The target is a peptidoglycan binding-like domain-containing protein from Cyanobacteriota.

Target sequence: MQANIESAAAAAINMPVLKNGDSGEAVRFLEQLLICYGYLSKNEFDAKFDADTLKAVESFQKDRKLKVDGIVGELTWRALGSACKR

Starting nanobody, numbered sequentially along the chain, as is the target: EVQLVESGGGLVQTGDSLRLSCAASGSTSDNKLMAWFRQAPGKQRELVARVYPGGSTEYADFAKVRFTISRDTAKQTVYLQMSSLRPEDTAVYYCAVFRGMDDYWGQGTQVTVSS

Predicted complex (target, then binder):
Amino acid sequence: MQANIESAAAAAINMPVLKNGDSGEAVRFLEQLLICYGYLSKNEFDAKFDADTLKAVESFQKDRKLKVDGIVGELTWRALGSACKR
Amino acid sequence: EVQLVESGGGLVQTGDSLRLSCAASGSTSDNKLMAWFRQAPGKQRELVARVYPGGSTEYADFAKVRFTISRDTAKQTVYLQMSSLRPEDTAVYYCAVFRGMDDYWGQGTQVTVSS
Repeated sequence: MQANIESAAAAAINMPVLKNGDSGEAVRFLEQLLICYGYLSKNEFDAKFDADTLKAVESFQKDRKLKVDGIVGELTWRALGSACKR
Repeated sequence: EVQLVESGGGLVQTGDSLRLSCAASGSTSDNKLMAWFRQAPGKQRELVARVYPGGSTEYADFAKVRFTISRDTAKQTVYLQMSSLRPEDTAVYYCAVFRGMDDYWGQGTQVTVSS
């Protein structure tokens, strides 16, 4: 079986819901994506969903016309799942 | 590889307005998180405002009412419109561009607000 667009959507569905105060590898991945999209600037990834991460998520959500709640759920993960443009 | 040139600073009186400009040159414009920071004598550099790649903005509390950040993407220029200036706004104002893990900073433009 060959992966396609469904693989990206399935990954988005299976990602944990992240919010301010969370930590761990999923948060690190979120930070990497936000930096790649230009919404977060950090010299060091700390895998902590802090105030800077929260503002980056909210601004990403606003620009992508998502619900601006600072919570990375399925729709936000789907929006992040697009290829990042450098 | 990104070069930033600020302009528009100067000596003004309390209550005046100023518009700062920051012209960016270099290889890429479409992944720019751009910001204004300021540094007063004896203080740490602090954020004034950000503009995100999609156009959303963020302001420090002291700037929310009196300052406006905007961008002219065609000219690769970011502006800071400052109104109702106060002596405590006296500082060197720096433009910054953040691109991935890289930070680019201008040389700064002095704003001095007399009473």

All structures and binding changes described here come from computational prediction, not from measurement.

The first round makes the substitution L33V in the binder's CDR1, and the outcome is a predicted loss of binding. In the parent sequence, L33 lightly brushes the target loop formed by G38, Y39, L40 and S41. With valine, the nanobody can no longer be placed reliably on the target. Valine is shorter and branches next to the backbone, so it may fail to reach this loop. L33 stays.

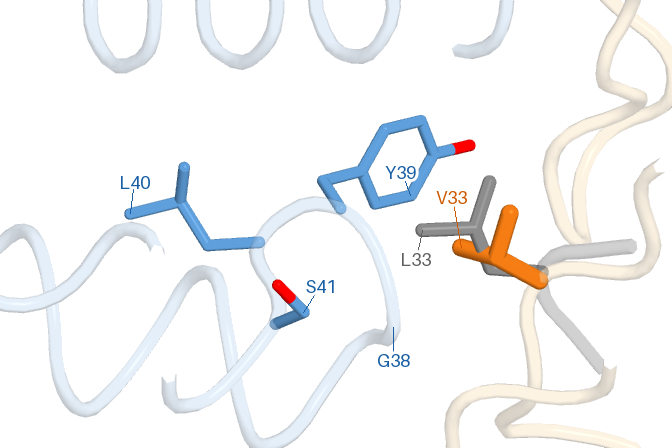
L33V beside target G38, Y39, L40 and S41, with the old side chain in gray, the new one in orange and target residues in blue. Dashes in these pictures mark polar contacts in a single prediction; the text follows the consensus of the predictions, so the two can differ.

Next comes D30E, also in CDR1, which our calculations indicate is neutral toward complex formation. Neither aspartate nor glutamate holds a stable contact with the target. Lengthening the side chain while keeping its charge evidently offers nothing here, and the parent sequence keeps D30.

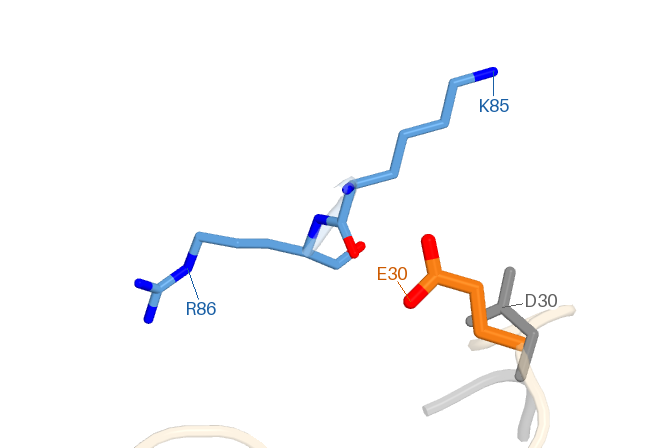
D30E shown with target K85 and R86.

Round three combines Y52L in CDR2 with D103Y in CDR3. Binding-wise, the variant is predicted to be impaired. Binder Y52 originally rests against target Y39 and S59, while D103 only grazes target N43. The variant has no dependable docked structure. Losing a broad aromatic surface at 52 is a plausible cause, but the two substitutions cannot be separated, and both are dropped.

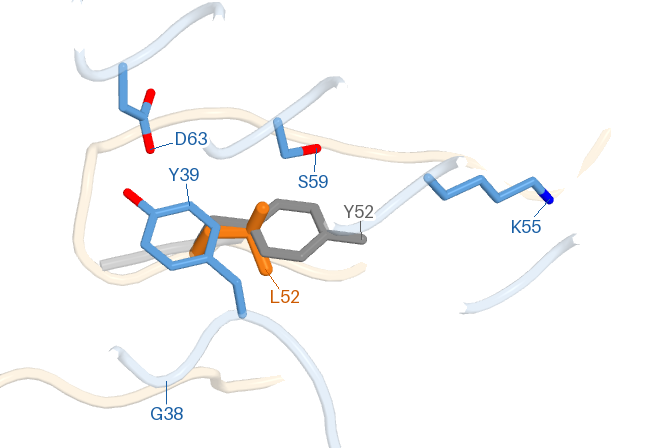
Y52L, with the variant overlaid on the earlier design's pose, near target Y39, K55, S59 and D63.

The CDR1 substitution K32A gives a predicted gain in affinity. Neither lysine nor alanine at this position engages the target consistently, but the neighboring binder residue N31 now settles against target Y37. The benefit therefore seems indirect: removing a long, charged side chain may let the loop sit closer. K32A enters the parent sequence.

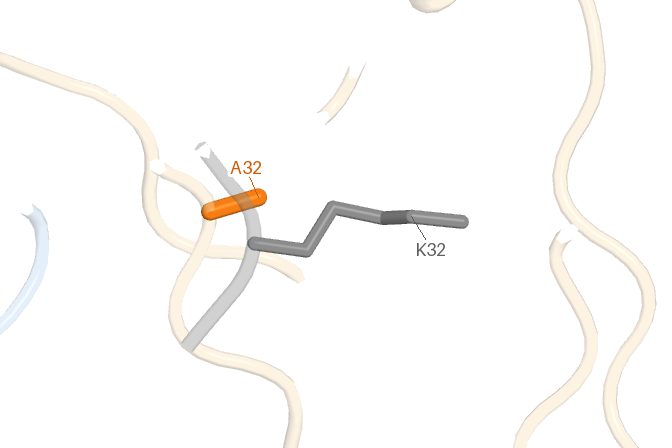
K32A, with no target residue close enough to be drawn.

The outcome of L33I is no real change in predicted binding. In the current parent sequence, L33 makes only a glancing contact with target G38, whereas isoleucine lies against G38, Y39 and L40. Elsewhere, binder R99 comes close to target R86, and repulsion between these positive charges could offset the extra packing. Isoleucine is as large as leucine, which may be why it is tolerated where valine is not. L33 is retained.

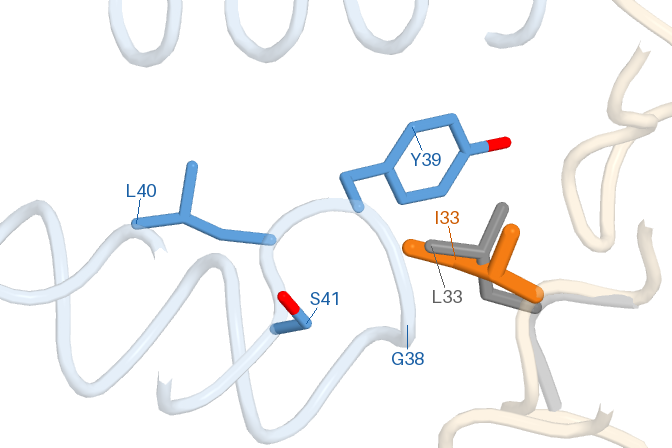
L33I beside target G38, Y39, L40 and S41.

For R99I in CDR3, our calculations indicate that complex formation is favored. Position 99 has no persistent target contact before or after, but binder D103 gains a salt bridge to target K42. One reading is that removing a positive charge eases the approach to a surface bearing K42 and R86, and leaves D103 freer to pair with the target. R99I joins K32A in the parent sequence.

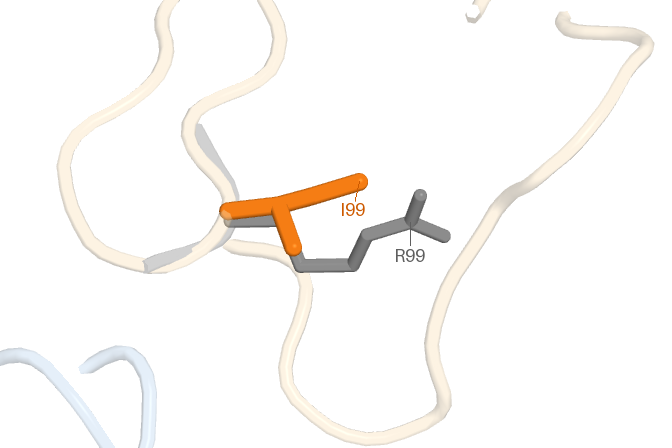
R99I, with no target residue near enough to be shown.

Binding-wise, the G54F variant is predicted to be severely impaired. G54, in CDR2, uses its backbone to hydrogen bond with target Y39 and D63, and with phenylalanine there the model finds no convincing arrangement of the complex. Glycine permits close approach and backbone angles that other residues adopt poorly, so a bulky ring probably crowds the target or distorts the turn. The glycine is kept.

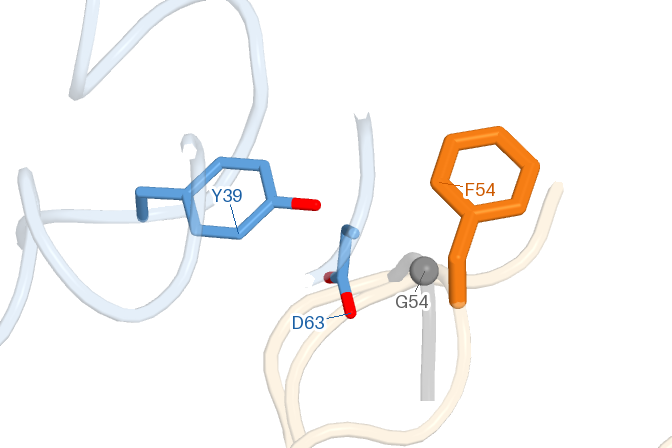
G54F shown with target Y39 and D63.

Round eight tests F98Y in CDR3, and predicted affinity falls sharply. Tyrosine leans on target S41 just as phenylalanine does, and binder M101 even gains a backbone hydrogen bond to target K42. However, binder N31 loses its packing against target Y37 and its hydrogen bonds to the backbone of C36 and K85. The added hydroxyl may shift how the nanobody sits, at the expense of CDR1. F98 remains.

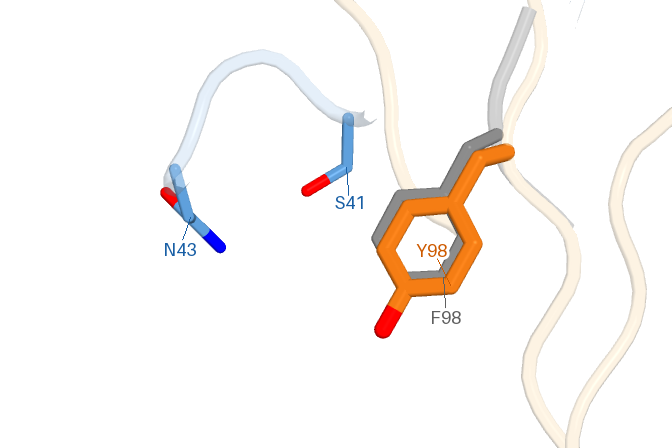
F98Y next to target S41 and N43.

The outcome of Y52A is a loss of predicted binding. Alanine keeps none of the tyrosine's contact with target Y39 and S59, and the nanobody docks in a different pose. Because this substitution is made alone, it suggests that the ring helps fix the binder's orientation. The parent sequence is unchanged.

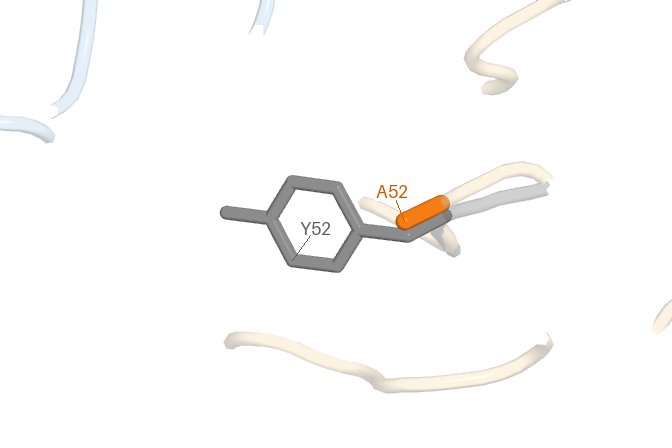
Y52A, with the old binder overlaid on the new pose and no target residue close enough to be drawn.

Our calculations indicate that F98V strongly disfavors complex formation. The phenylalanine that lies against target S41 gives way to a small branched side chain, and no trustworthy binding mode emerges. Taken with F98Y, this suggests a closely fitted position that needs the ring's bulk but does not accommodate an added hydroxyl. Phenylalanine again stays.

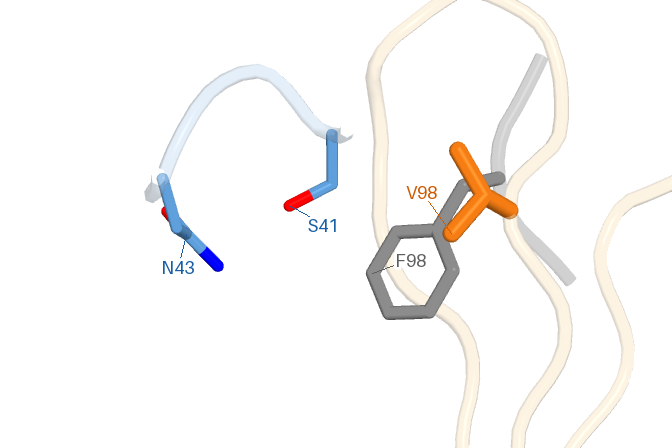
F98V next to target S41 and N43.

Round eleven pairs L33F with G54S, and binding is predicted to be badly impaired. In the parent sequence, L33 skims target G38 and L40, while the G54 backbone bonds to target Y39 and D63. The variant cannot be docked with any certainty. The result fits the idea that position 54 has little room for a side chain, although the larger residue at 33 may also contribute. Neither is carried forward.

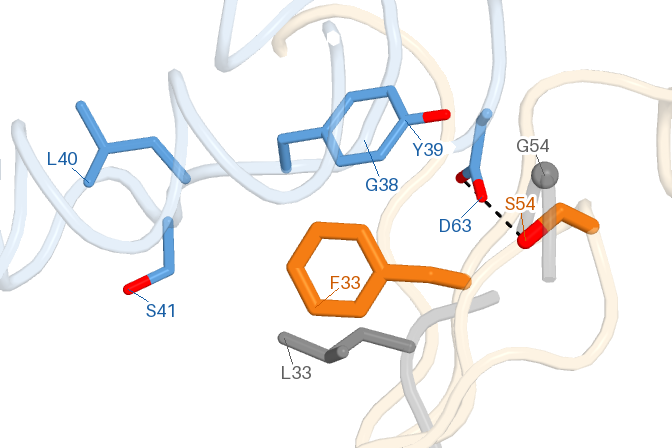
L33F/G54S shown with target G38, Y39, L40, S41 and D63.

With Y52N, predicted affinity drops steeply. The tyrosine's packing against target Y39 and S59 is replaced by an interface too uncertain to describe. Asparagine can form hydrogen bonds, but it lacks the broad, flat face of a ring. Together with the alanine result, this points to aromatic bulk as the likely contribution of Y52, which is kept.

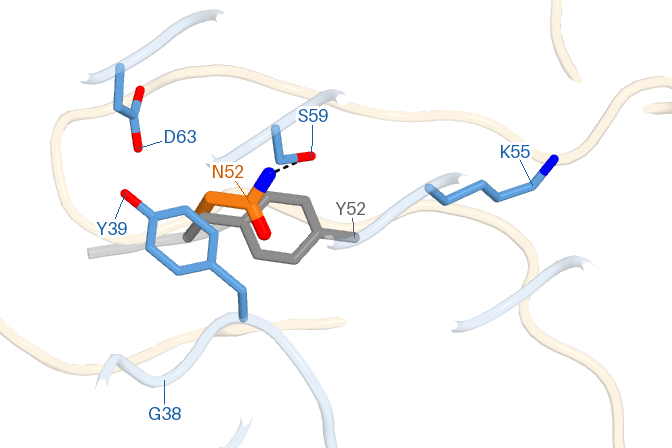
Y52N near target Y39, K55, S59 and D63.

The outcome of L33F/P53T, spanning CDR1 and CDR2, is a predicted loss of binding. Phenylalanine at 33 turns a faint contact into packing along target G38 through S41. P53 originally sits against target G38 and Y39; threonine keeps the G38 contact and adds hydrogen bonds to the backbone of Y37 and G38, including one between the two main chains. These richer contacts do not explain the decline, and neither substitution can be blamed alone. Both are discarded.

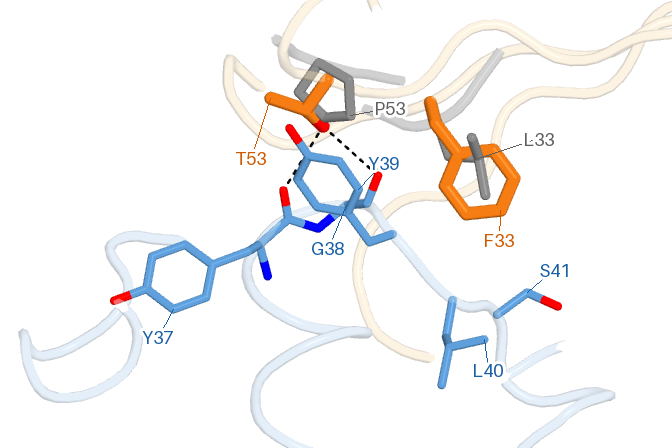
L33F/P53T beside target Y37, G38, Y39, L40 and S41.

For N31V/M101G, our calculations indicate that complex formation is heavily disfavored. In CDR1, N31 hydrogen bonds to the backbone of target C36 and K85 and rests on Y37, while valine, with no polar side-chain atoms, merely lies against K85. In CDR3, M101 packs against target I35 and K42, which glycine hardly reaches. The salt bridge from binder D103 to target K42 also disappears. Any of these losses could matter, and the parent sequence keeps both residues.

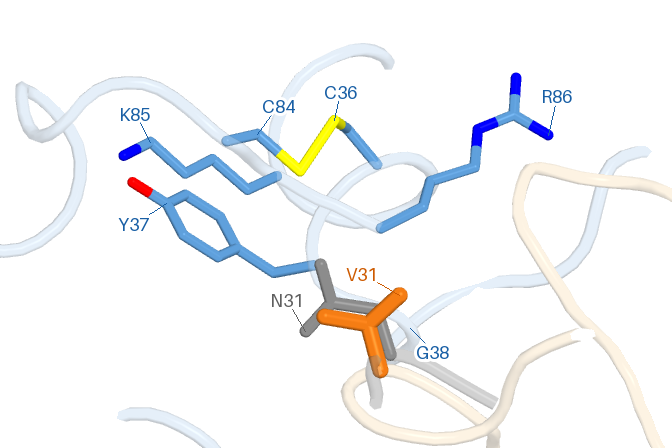
N31V shown with target C36, Y37, G38, C84, K85 and R86.

Binding-wise, the T28I/P53S variant is predicted to be improved. Position 28 in CDR1 has no lasting target contact as either residue. Serine at 53 preserves the proline's packing on target G38, hydrogen bonds to the backbone of Y37, and forms a main-chain hydrogen bond with G38. Unlike proline, serine has a backbone NH and a hydroxyl to offer exposed carbonyls. Binder L33 also settles against target L40, although G54 gives up its bond to target D63.

The contacts make P53S the more obvious explanation, but it is not tested alone, and threonine makes similar bonds in the L33F/P53T variant, which fares worse. T28I and P53S enter the parent sequence together.

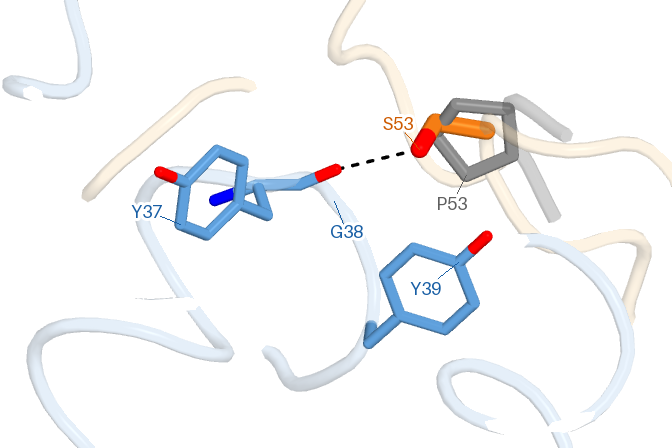
P53S beside target Y37, G38 and Y39.

The CDR2 substitution E58D brings a predicted affinity gain. E58 both packs against target K55 and forms a salt bridge with it. The shorter aspartate keeps the packing and loses the bridge, while a new salt bridge appears between binder R50 and target D52. Shortening the acid may let the neighboring charges rearrange into a better pairing. E58D is carried forward.

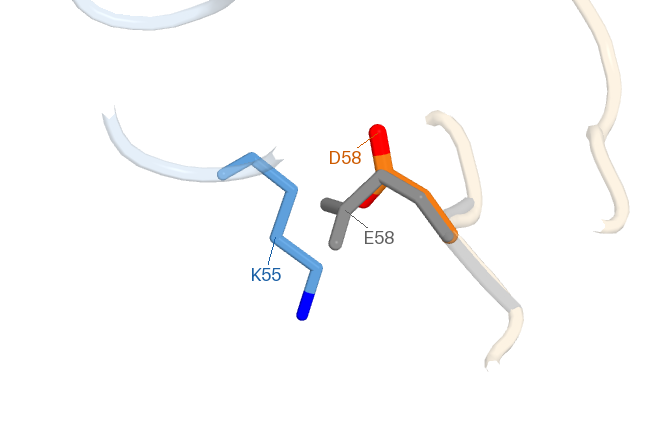
E58D next to target K55.

The best design overall is T28I/K32A/P53S/E58D/R99I, which has a confidently modelled interface and is predicted to bind far better than the starting nanobody.

Final sequence: EVQLVESGGGLVQTGDSLRLSCAASGSISDNALMAWFRQAPGKQRELVARVYSGGSTDYADFAKVRFTISRDTAKQTVYLQMSSLRPEDTAVYYCAVFIGMDDYWGQGTQVTVSS

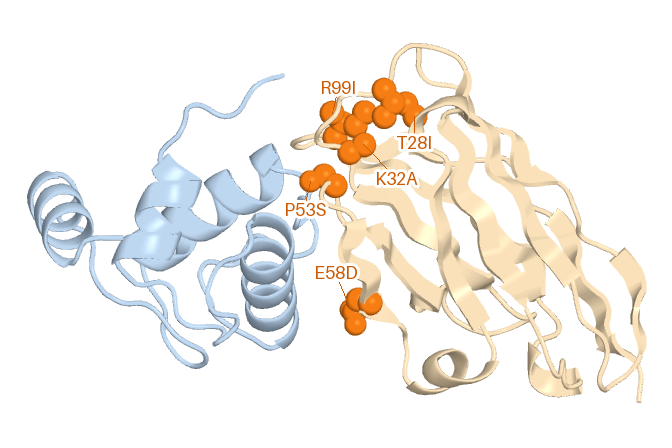
The final complex, with the target in pale blue, the binder in pale orange and the side chains that differ from the start as orange spheres.

Against this target, the predictions favor a CDR2 that fits closely over the Y37–Y39 segment and the helix carrying K55, S59 and D63. On the binder, that means tyrosine at 52, against target Y39, K55 and S59, and glycine at 54, bonding to Y39 through its backbone. Serine at 53, introduced together with I28, bonds to the target backbone, and S56, never varied, bonds to target D63. Aspartate is preferred to glutamate at 58, alongside a salt bridge from binder R50 to target D52.

In the other loops, the predictions favor leucine or isoleucine at 33 against target G38 and L40, and phenylalanine at 98 against target S41. The best design also keeps the polar N31 for target Y37 and the K85 backbone, the long hydrophobic M101 for target I35, K42 and F45, and the acidic D103 for K42, though none of these is tested alone. At binder positions 32 and 99, alanine and isoleucine do better than the original positive residues, despite making no steady contact themselves.

The modelled results argue against small replacements at 52, bulk and possibly any side chain at 54, valine at 33, and either valine or tyrosine at 98. They also favor judging a substitution by its effect on the whole interface, since added local contacts do not always improve predicted binding.